# Guess the Change: A Minibinder for a Bacterial Nitroreductase Family Protein

A glutamate stands out at this site: it carries a negative charge in a neighbourhood rich in arginine and lysine. It belongs to a bacterial nitroreductase family protein, one of a group of enzymes that typically use a flavin cofactor. The binder is a 68-residue minibinder with three helices. All structures here, and all gains, losses and ties, are computed estimates; nothing has been measured.

Target sequence: MELQQTIRIRRSIRSYTNKPIPQETIRTLLNAAVQAPSAMNSQPWAFAVIQNAAALKVLSDASKRYLVSSLTDASPLAKYRDLLSEPNFDVFYGASTLVLILAKPNNPRPLEDCQLAAENLMLAACDNGLGTCFIGFANIYLDTPAGKKEQGIPEDYQVAATIVVGEPKEPLAPMDKKPPEVVFWKEA

Starting binder sequence: MTKKEEAEKLSRKIRKELKEIAEESGSESFLEKALEEVDKQLRKYLEEGGSFSKLSLKLYKIVLQYEY

Backbone model:
């Protein structure tokens, strides 16, 4: 697939089949992620991969419980409190794989660099016919001391991205975006 | 509140959220399609019955499709 088309068609996908994704395919996505630039070439990212359905269900339930008990009305996620209270809502949308991108400490721009790695991963997944979605609901829980302890994430690592990977149940049309706002342009 | 009234109240909440997303993004191209899908799911629920929880999940998924 051409790069420009991949960038245009990549969407956050929130409906997946339960088809397992081969480990080799996930490694291809991780190899794309590590090609991101980083401040001082520090490469501050680490990865965790969860493909166990029971583990994903436990994590979804724990994320929902954490959010329902901790969200304030000021949170932009407060509007989802009823959804998060639904027993049958899976925060991972049925996806078979979860990838965590972790930011290591003592790096110049660890979170920013990890977001560049996340975008590479999502574009590479799209190029391989897979869907992805950043899961803010789970990322909030996973980045707490309790969430890190539960998953065995080192306490001094941050959870920079929590991304599902799976076979889309339905393709989505590209989403229209605002044209770029150009604040100035100093002509030659 | 009747099942119909409850479902219609949720539908209005979801429509409000979709309109706010369209306004904030400056893009309305998705809105007509999204509102049609809300109507479709509401009509299906009212005609065929079913679980309000399932309707709620479907309607919130429409919002999430355009929120993140």

The glutamate is Glu86 of the target. Around it lie the target's Asp82, Leu83, Asn88 and Phe89, with Arg11, Arg14, Lys79, Tyr80 and Tyr93 also at the site and Met175 and Lys178 on a further loop. The starting binder has no placement on the target that the modelling trusts. It is the first baseline; each variant below is compared with the best design so far.

## 1. S27N, S56R and Q65E

What happens when the loop after helix 1 receives S27N and helix 3 receives S56R and Q65E? The result is a predicted gain, and this variant becomes the baseline. Binder Arg56 now lies against target Glu86 and forms a salt bridge with it. Glu65 makes light contact with Arg14 and Met175, and Asn27 with Lys178. Opposite charges plausibly help at position 56, but the three substitutions arrive together, and the old side chains have no reliable contacts for comparison.

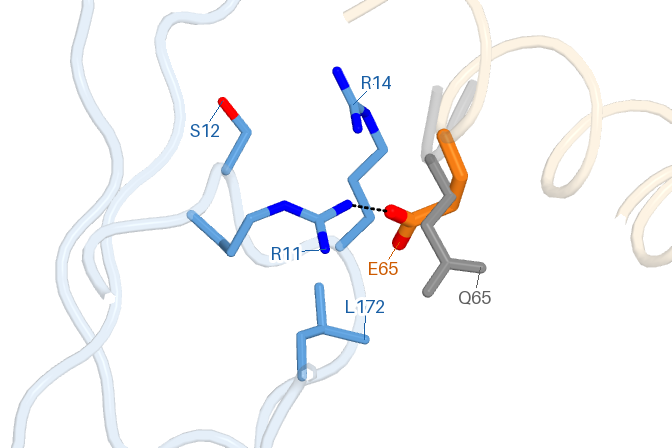
Close-up of Q65E, with the old side chain in gray, the new one in orange and target residues Arg11, Ser12, Arg14 and Leu172 in blue. Each close-up shows one of several predicted models, with close polar atoms joined by dashes; the discussion ignores those that don't recur across predictions.

## 2. L57I and Y68R

Does reshaping a greasy side chain in helix 3 (L57I) while placing a positive charge at the C-terminal end (Y68R) help? Predicted binding is stronger, and both substitutions are carried forward. Leu57 packs against the target's Glu86 and Phe89; Ile57 touches these and also Leu83 and Asn88. Tyr68 only grazes the target, while Arg68 sits near Arg14, a like charge. The broader packing at 57 is the likelier source of the gain, though the pair is not separated.

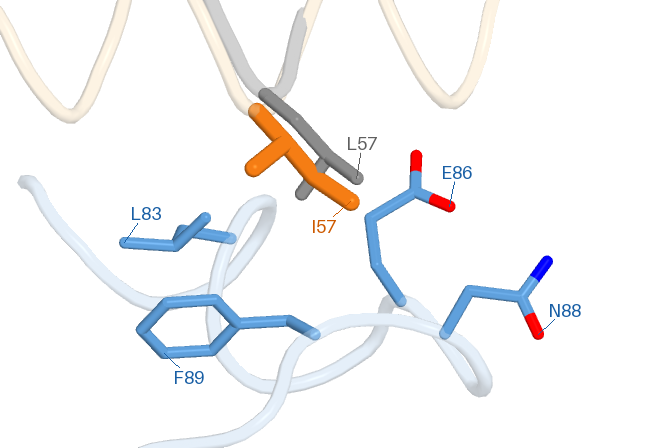
Close-up of L57I, with the old side chain in gray, the new one in orange and target residues Leu83, Glu86, Asn88 and Phe89 in blue.

## 3. S53T

Serine and threonine both carry a hydroxyl. Can they trade places at position 53 in helix 3? This variant is predicted to bind far worse, so the baseline stays. Ser53 hydrogen-bonds to target Glu86; Thr53 packs on Asp82 instead, and the whole binder shifts. Binder Lys13 loses its salt bridge with Asp82, while Glu17 gains one with Lys79. As the hydroxyl is kept, the extra bulk of threonine may be what this spot does not tolerate.

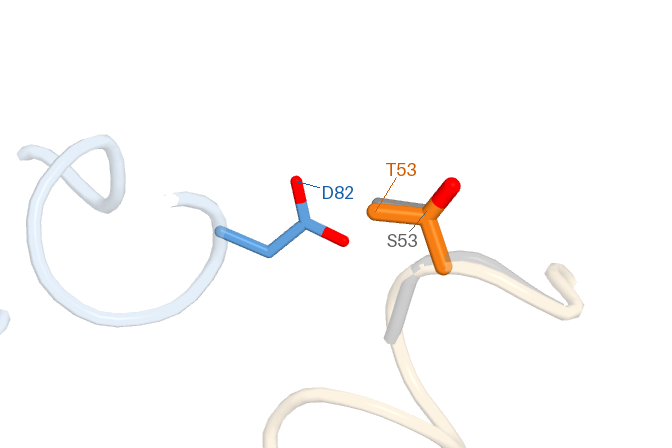
Close-up of S53T, with the old binder laid onto the new pose, the old side chain in gray, the new one in orange and target residue Asp82 in blue.

## 4. K13A, N27K and K61F

Three positions change at once: K13A in helix 1, N27K in the loop and K61F in helix 3. How does the complex respond? The set is predicted to destabilize it severely, to the point that no placement can be trusted, and the baseline is kept. There, Lys13 pairs with target Asp82, Asn27 rests on Lys178, and the side chain of Lys61 hydrogen-bonds to the backbone of Arg14. The set removes two positive charges and puts a new one where Lys178 was the neighbour, a plausible charge mismatch, but no single substitution can be blamed.

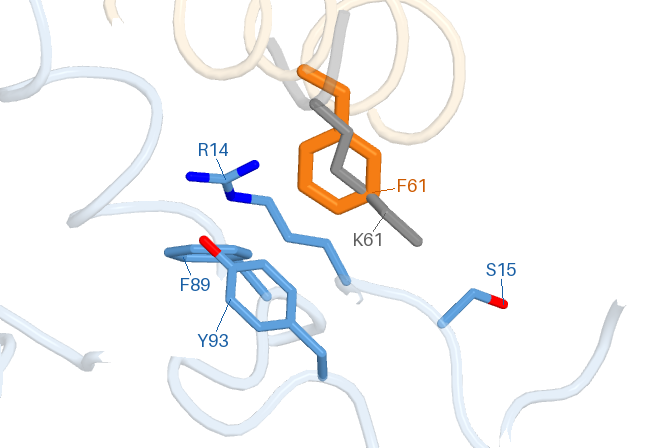
Close-up of K61F, with the old side chain in gray, the new one in orange and target residues Arg14, Ser15, Phe89 and Tyr93 in blue.

## 5. S11A and V63L

What do S11A in helix 1 and V63L in helix 3 do? Predicted binding is essentially unchanged, and the baseline stays as it was. Position 11 has no lasting contact with the target before or after. Valine and leucine at 63 both pack on target Tyr80, so one hydrophobic side chain seems to serve about as well as the other. Asn27 loses its packing on Lys178, without a visible cost.

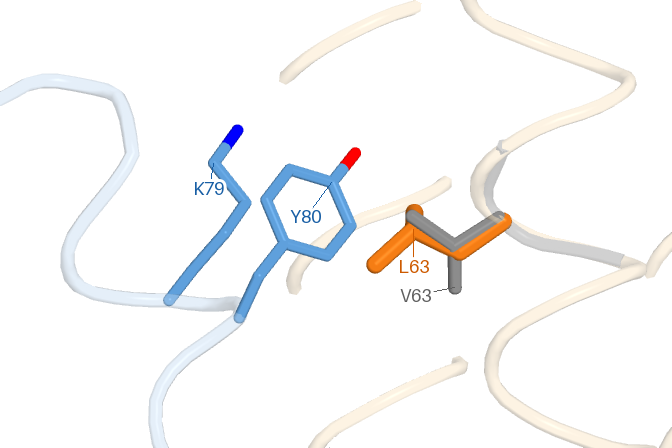
Close-up of V63L, with the old side chain in gray, the new one in orange and target residues Lys79 and Tyr80 in blue.

## 6. F30L, S53L and E65R

Now F30L in helix 2 joins S53L and E65R in helix 3. Better or worse? Much worse, by prediction, and none of the three is kept. Phe30 packs on the target's Met175 and Asp176, whereas Leu30 has no steady contact. Leu53 swaps the hydrogen bond to Glu86 for packing on Asp82. Glu65 forms salt bridges with Arg11 and Arg14; Arg65 keeps only a backbone hydrogen bond to Arg14. The pose also shifts. Putting a positive charge beside two arginines likely hurts, though its share of the loss is unknown.

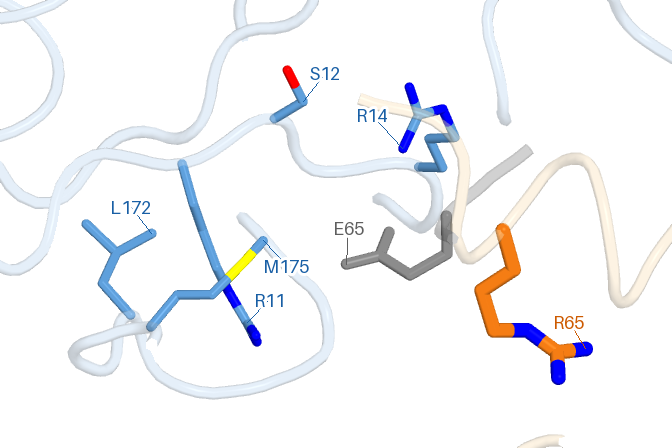
Close-up of E65R, with the old side chain in gray, the new one in orange and target residues Arg11, Ser12, Arg14, Leu172 and Met175 in blue.

## 7. E17L, E36R, F52I and K54E

Four substitutions come together: E17L in helix 1, E36R in helix 2, and F52I and K54E in helix 3. Where does that leave the design? Predicted binding is improved, and all four enter the baseline. Only position 17 meets the target, and both Glu17 and Leu17 pack on Lys79. The other three positions have no steady contact before or after. The contacts therefore do not explain this gain.

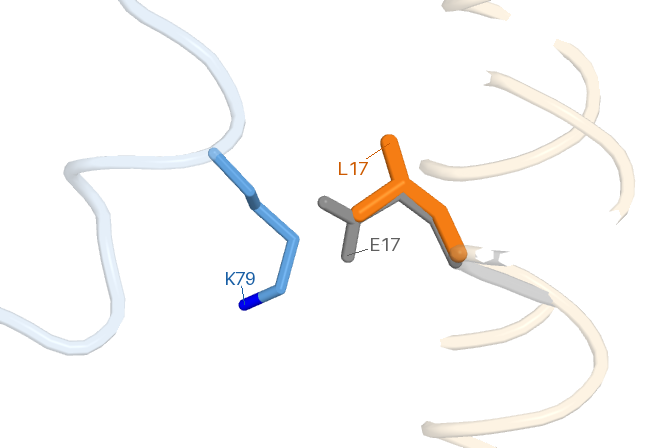
Close-up of E17L, with the old side chain in gray, the new one in orange and target residue Lys79 in blue.

## 8. S25Q and E67I

Consider S25Q at the end of helix 1 and E67I near the C-terminus. Does the pair help? It brings a predicted loss, and the baseline is retained. Residue 25 hydrogen-bonds to target Lys178 through its backbone, and Gln25 still does. Glu67 has a salt bridge with Lys79 and a hydrogen bond to Tyr80; Ile67 merely packs on Tyr80. Losing the charge and polarity at 67 is the more visible change, so it is the likelier cause.

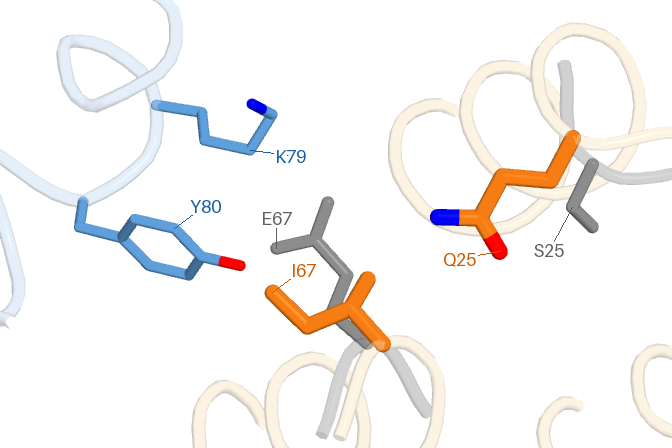
Close-up of E67I and S25Q, with the old side chains in gray, the new ones in orange and target residues Lys79 and Tyr80 in blue.

## 9. S29L

Ser29, at the start of helix 2, has no steady contact with the target. What does S29L do alone? It is predicted to stabilize the complex, and Leu29 joins the baseline. The new side chain packs on target Lys178, and neighbouring Gly26 gains a backbone hydrogen bond to the same lysine. Glu67 gives up its salt bridge with Lys79 but gains a backbone hydrogen bond to Arg14. Leucine's larger, hydrophobic side chain probably covers the carbon chain of the lysine.

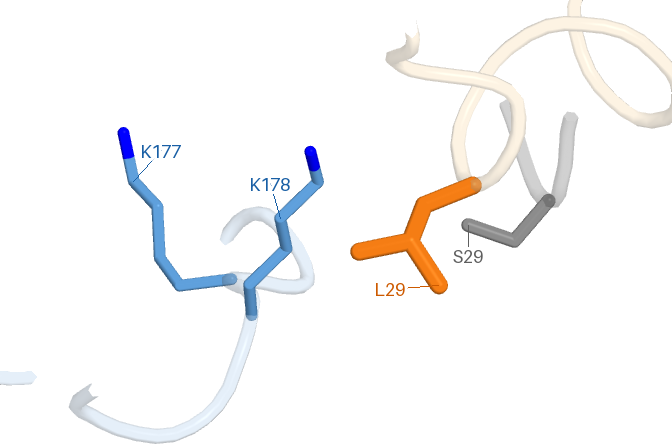
Close-up of S29L, with the old side chain in gray, the new one in orange and target residues Lys177 and Lys178 in blue.

## 10. R56Y, I57V, E65I and R68A

What if four contact positions change together, with R56Y, I57V and E65I in helix 3 and R68A at the end? Predicted binding is far weaker, and the baseline holds. Tyr56 still packs on Asp82 and Glu86 but lacks the salt bridge with Glu86. Val57 keeps Leu83 and Phe89 but loses Glu86 and Asn88. Ile65 has no salt bridge with Arg11 or Arg14, and Ala68 loses Arg68's packing on Phe134. Lost charge pairing is a reasonable suspect, but the effects cannot be divided.

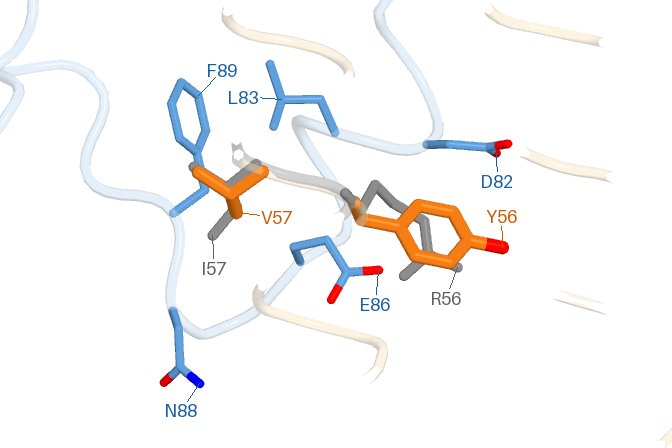
Close-up of I57V and R56Y, with the old side chains in gray, the new ones in orange and target residues Asp82, Leu83, Glu86, Asn88 and Phe89 in blue.

## 11. F30M and I57M

Can methionine stand in at two hydrophobic positions, through F30M and I57M? This variant is predicted to bind worse, so neither is kept. Met57 touches the same target residues as Ile57. Met30 moves from Met175 to Asp176, and the backbone hydrogen bonds from Gly26 to Lys178 and from Leu64 to Arg14 disappear. The loss of phenylalanine's aromatic ring may contribute, but the pair remains unseparated.

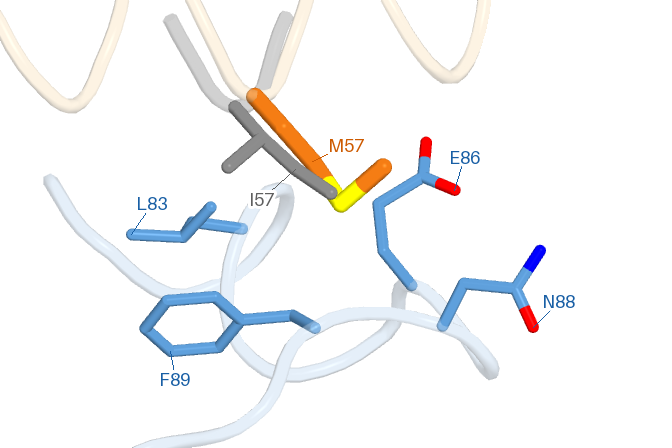
Close-up of I57M, with the old side chain in gray, the new one in orange and target residues Leu83, Glu86, Asn88 and Phe89 in blue.

## 12. K61F

Phenylalanine returns to position 61, this time alone. Is an aromatic side chain welcome beside target Tyr93? Predicted binding is reduced, and Lys61 stays. Phe61 packs on Phe89 and Tyr93, but it cannot make the side-chain hydrogen bond that Lys61 forms with the backbone of Arg14. Extra aromatic contact apparently does not repay the lost polar one.

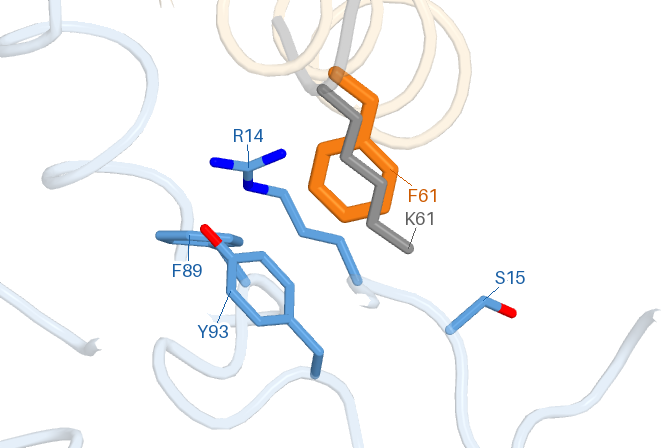
Close-up of K61F, with the old side chain in gray, the new one in orange and target residues Arg14, Ser15, Phe89 and Tyr93 in blue.

## 13. L64A

How much does one leucine in helix 3 matter, if L64A is the only substitution? A great deal: there is a large predicted loss, and the baseline stands. Leu64 packs on the target's Arg14, Tyr80, Tyr93 and Phe137. Ala64 keeps the first two, and the backbone hydrogen bond to Arg14, but no longer reaches Tyr93 or Phe137. The smaller side chain probably leaves that aromatic surface poorly filled.

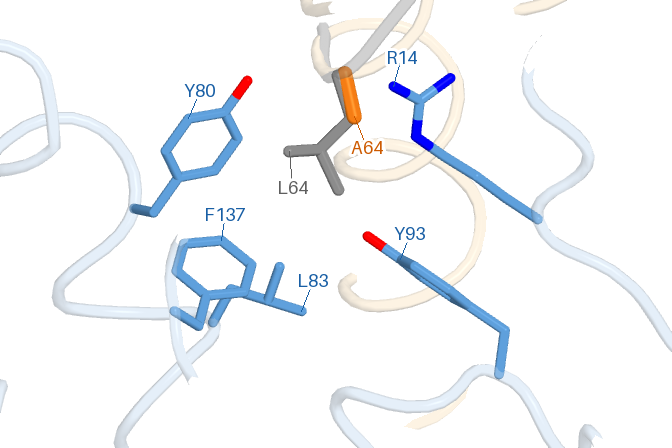
Close-up of L64A, with the old side chain in gray, the new one in orange and target residues Arg14, Tyr80, Leu83, Tyr93 and Phe137 in blue.

## 14. N27A and I57S

Two side chains shrink: N27A in the loop and I57S in helix 3. Does the interface cope? The complex is predicted to be much less stable, and both substitutions are dropped. Ala27 loses contact with Lys178. Ser57 only skims Leu83 and Phe89, where Ile57 packs firmly and also meets Glu86 and Asn88. A small polar residue is a poor match for that hydrophobic contact, although N27A may share the blame.

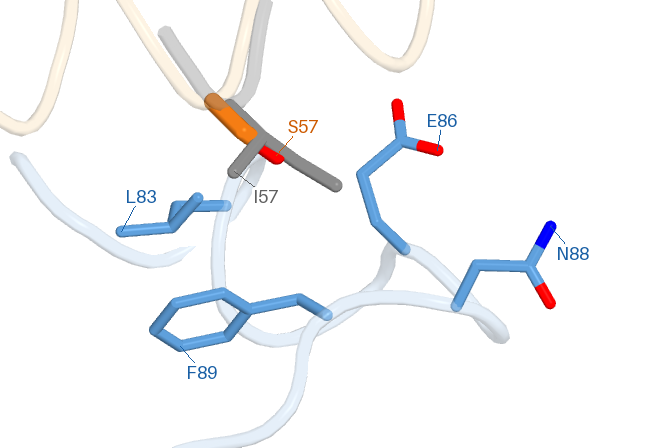
Close-up of I57S, with the old side chain in gray, the new one in orange and target residues Leu83, Glu86, Asn88 and Phe89 in blue.

## 15. Y60F and K61L

Finally, Y60F removes a hydroxyl and K61L a charge, side by side in helix 3. What follows? Predicted binding is weaker, and the baseline is unchanged. Phe60 packs on Tyr80, Asp82 and Leu83 just as Tyr60 does. Leu61 still packs on Tyr93 but loses the hydrogen bond to the backbone of Arg14, which is the likelier reason, though Y60F is not tested alone.

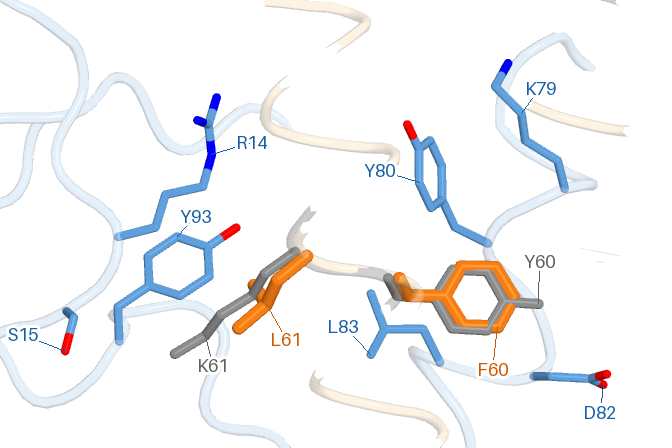
Close-up of Y60F and K61L, with the old side chains in gray, the new ones in orange and target residues Arg14, Ser15, Lys79, Tyr80, Asp82, Leu83 and Tyr93 in blue.

## The best design

The best design is the baseline set by S29L, which is predicted to bind far better than the starting binder and has a confidently modelled interface.

Final binder sequence: MTKKEEAEKLSRKIRKLLKEIAEESGNELFLEKALREVDKQLRKYLEEGGSISELRIKLYKIVLEYER

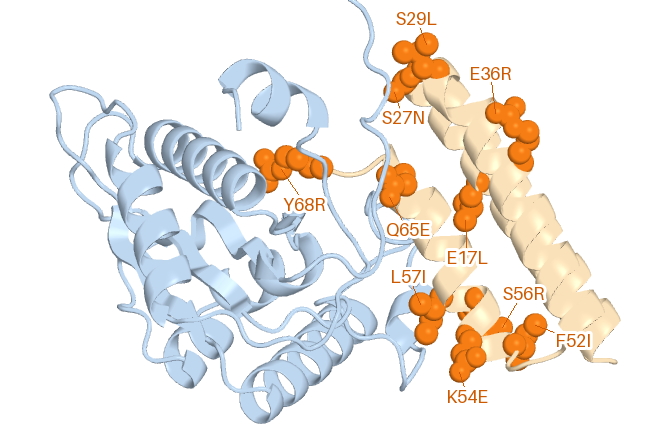
The whole final complex, with the target in pale blue, the binder in pale orange and the side chains that differ from the start as orange spheres.

## What this target wants from a binder

The predictions favor a helix 3 that carries most of the interface. Its hydrophobic positions need fitted bulk: leucine at 64, where alanine alone costs a great deal, and isoleucine at 57, where valine, methionine and serine all appear in weaker variants, each alongside other changes. Position 63 accepts valine or leucine.

Charge should complement the target. Arginine at 56 suits Glu86, glutamate at 65 suits Arg11 and Arg14, and lysine at 13 suits Asp82, though these were only tested in combinations. Lysine at 61 has firmer support, since phenylalanine loses there even alone. Serine at 53 is best left as it is: threonine alone is heavily penalized.

Around Lys178 and Met175, leucine at 29 is favored on its own evidence, while asparagine at 27 and phenylalanine at 30 are favored more tentatively.

Avoid positive charge next to the target's arginines at position 65, small residues in the hydrophobic contacts, and trading a polar contact for greasy area at 61. Be wary, too, of counting single contacts: the salt bridge between Glu67 and Lys79 returns in every variant tried after S29L, and all of them are predicted to bind worse.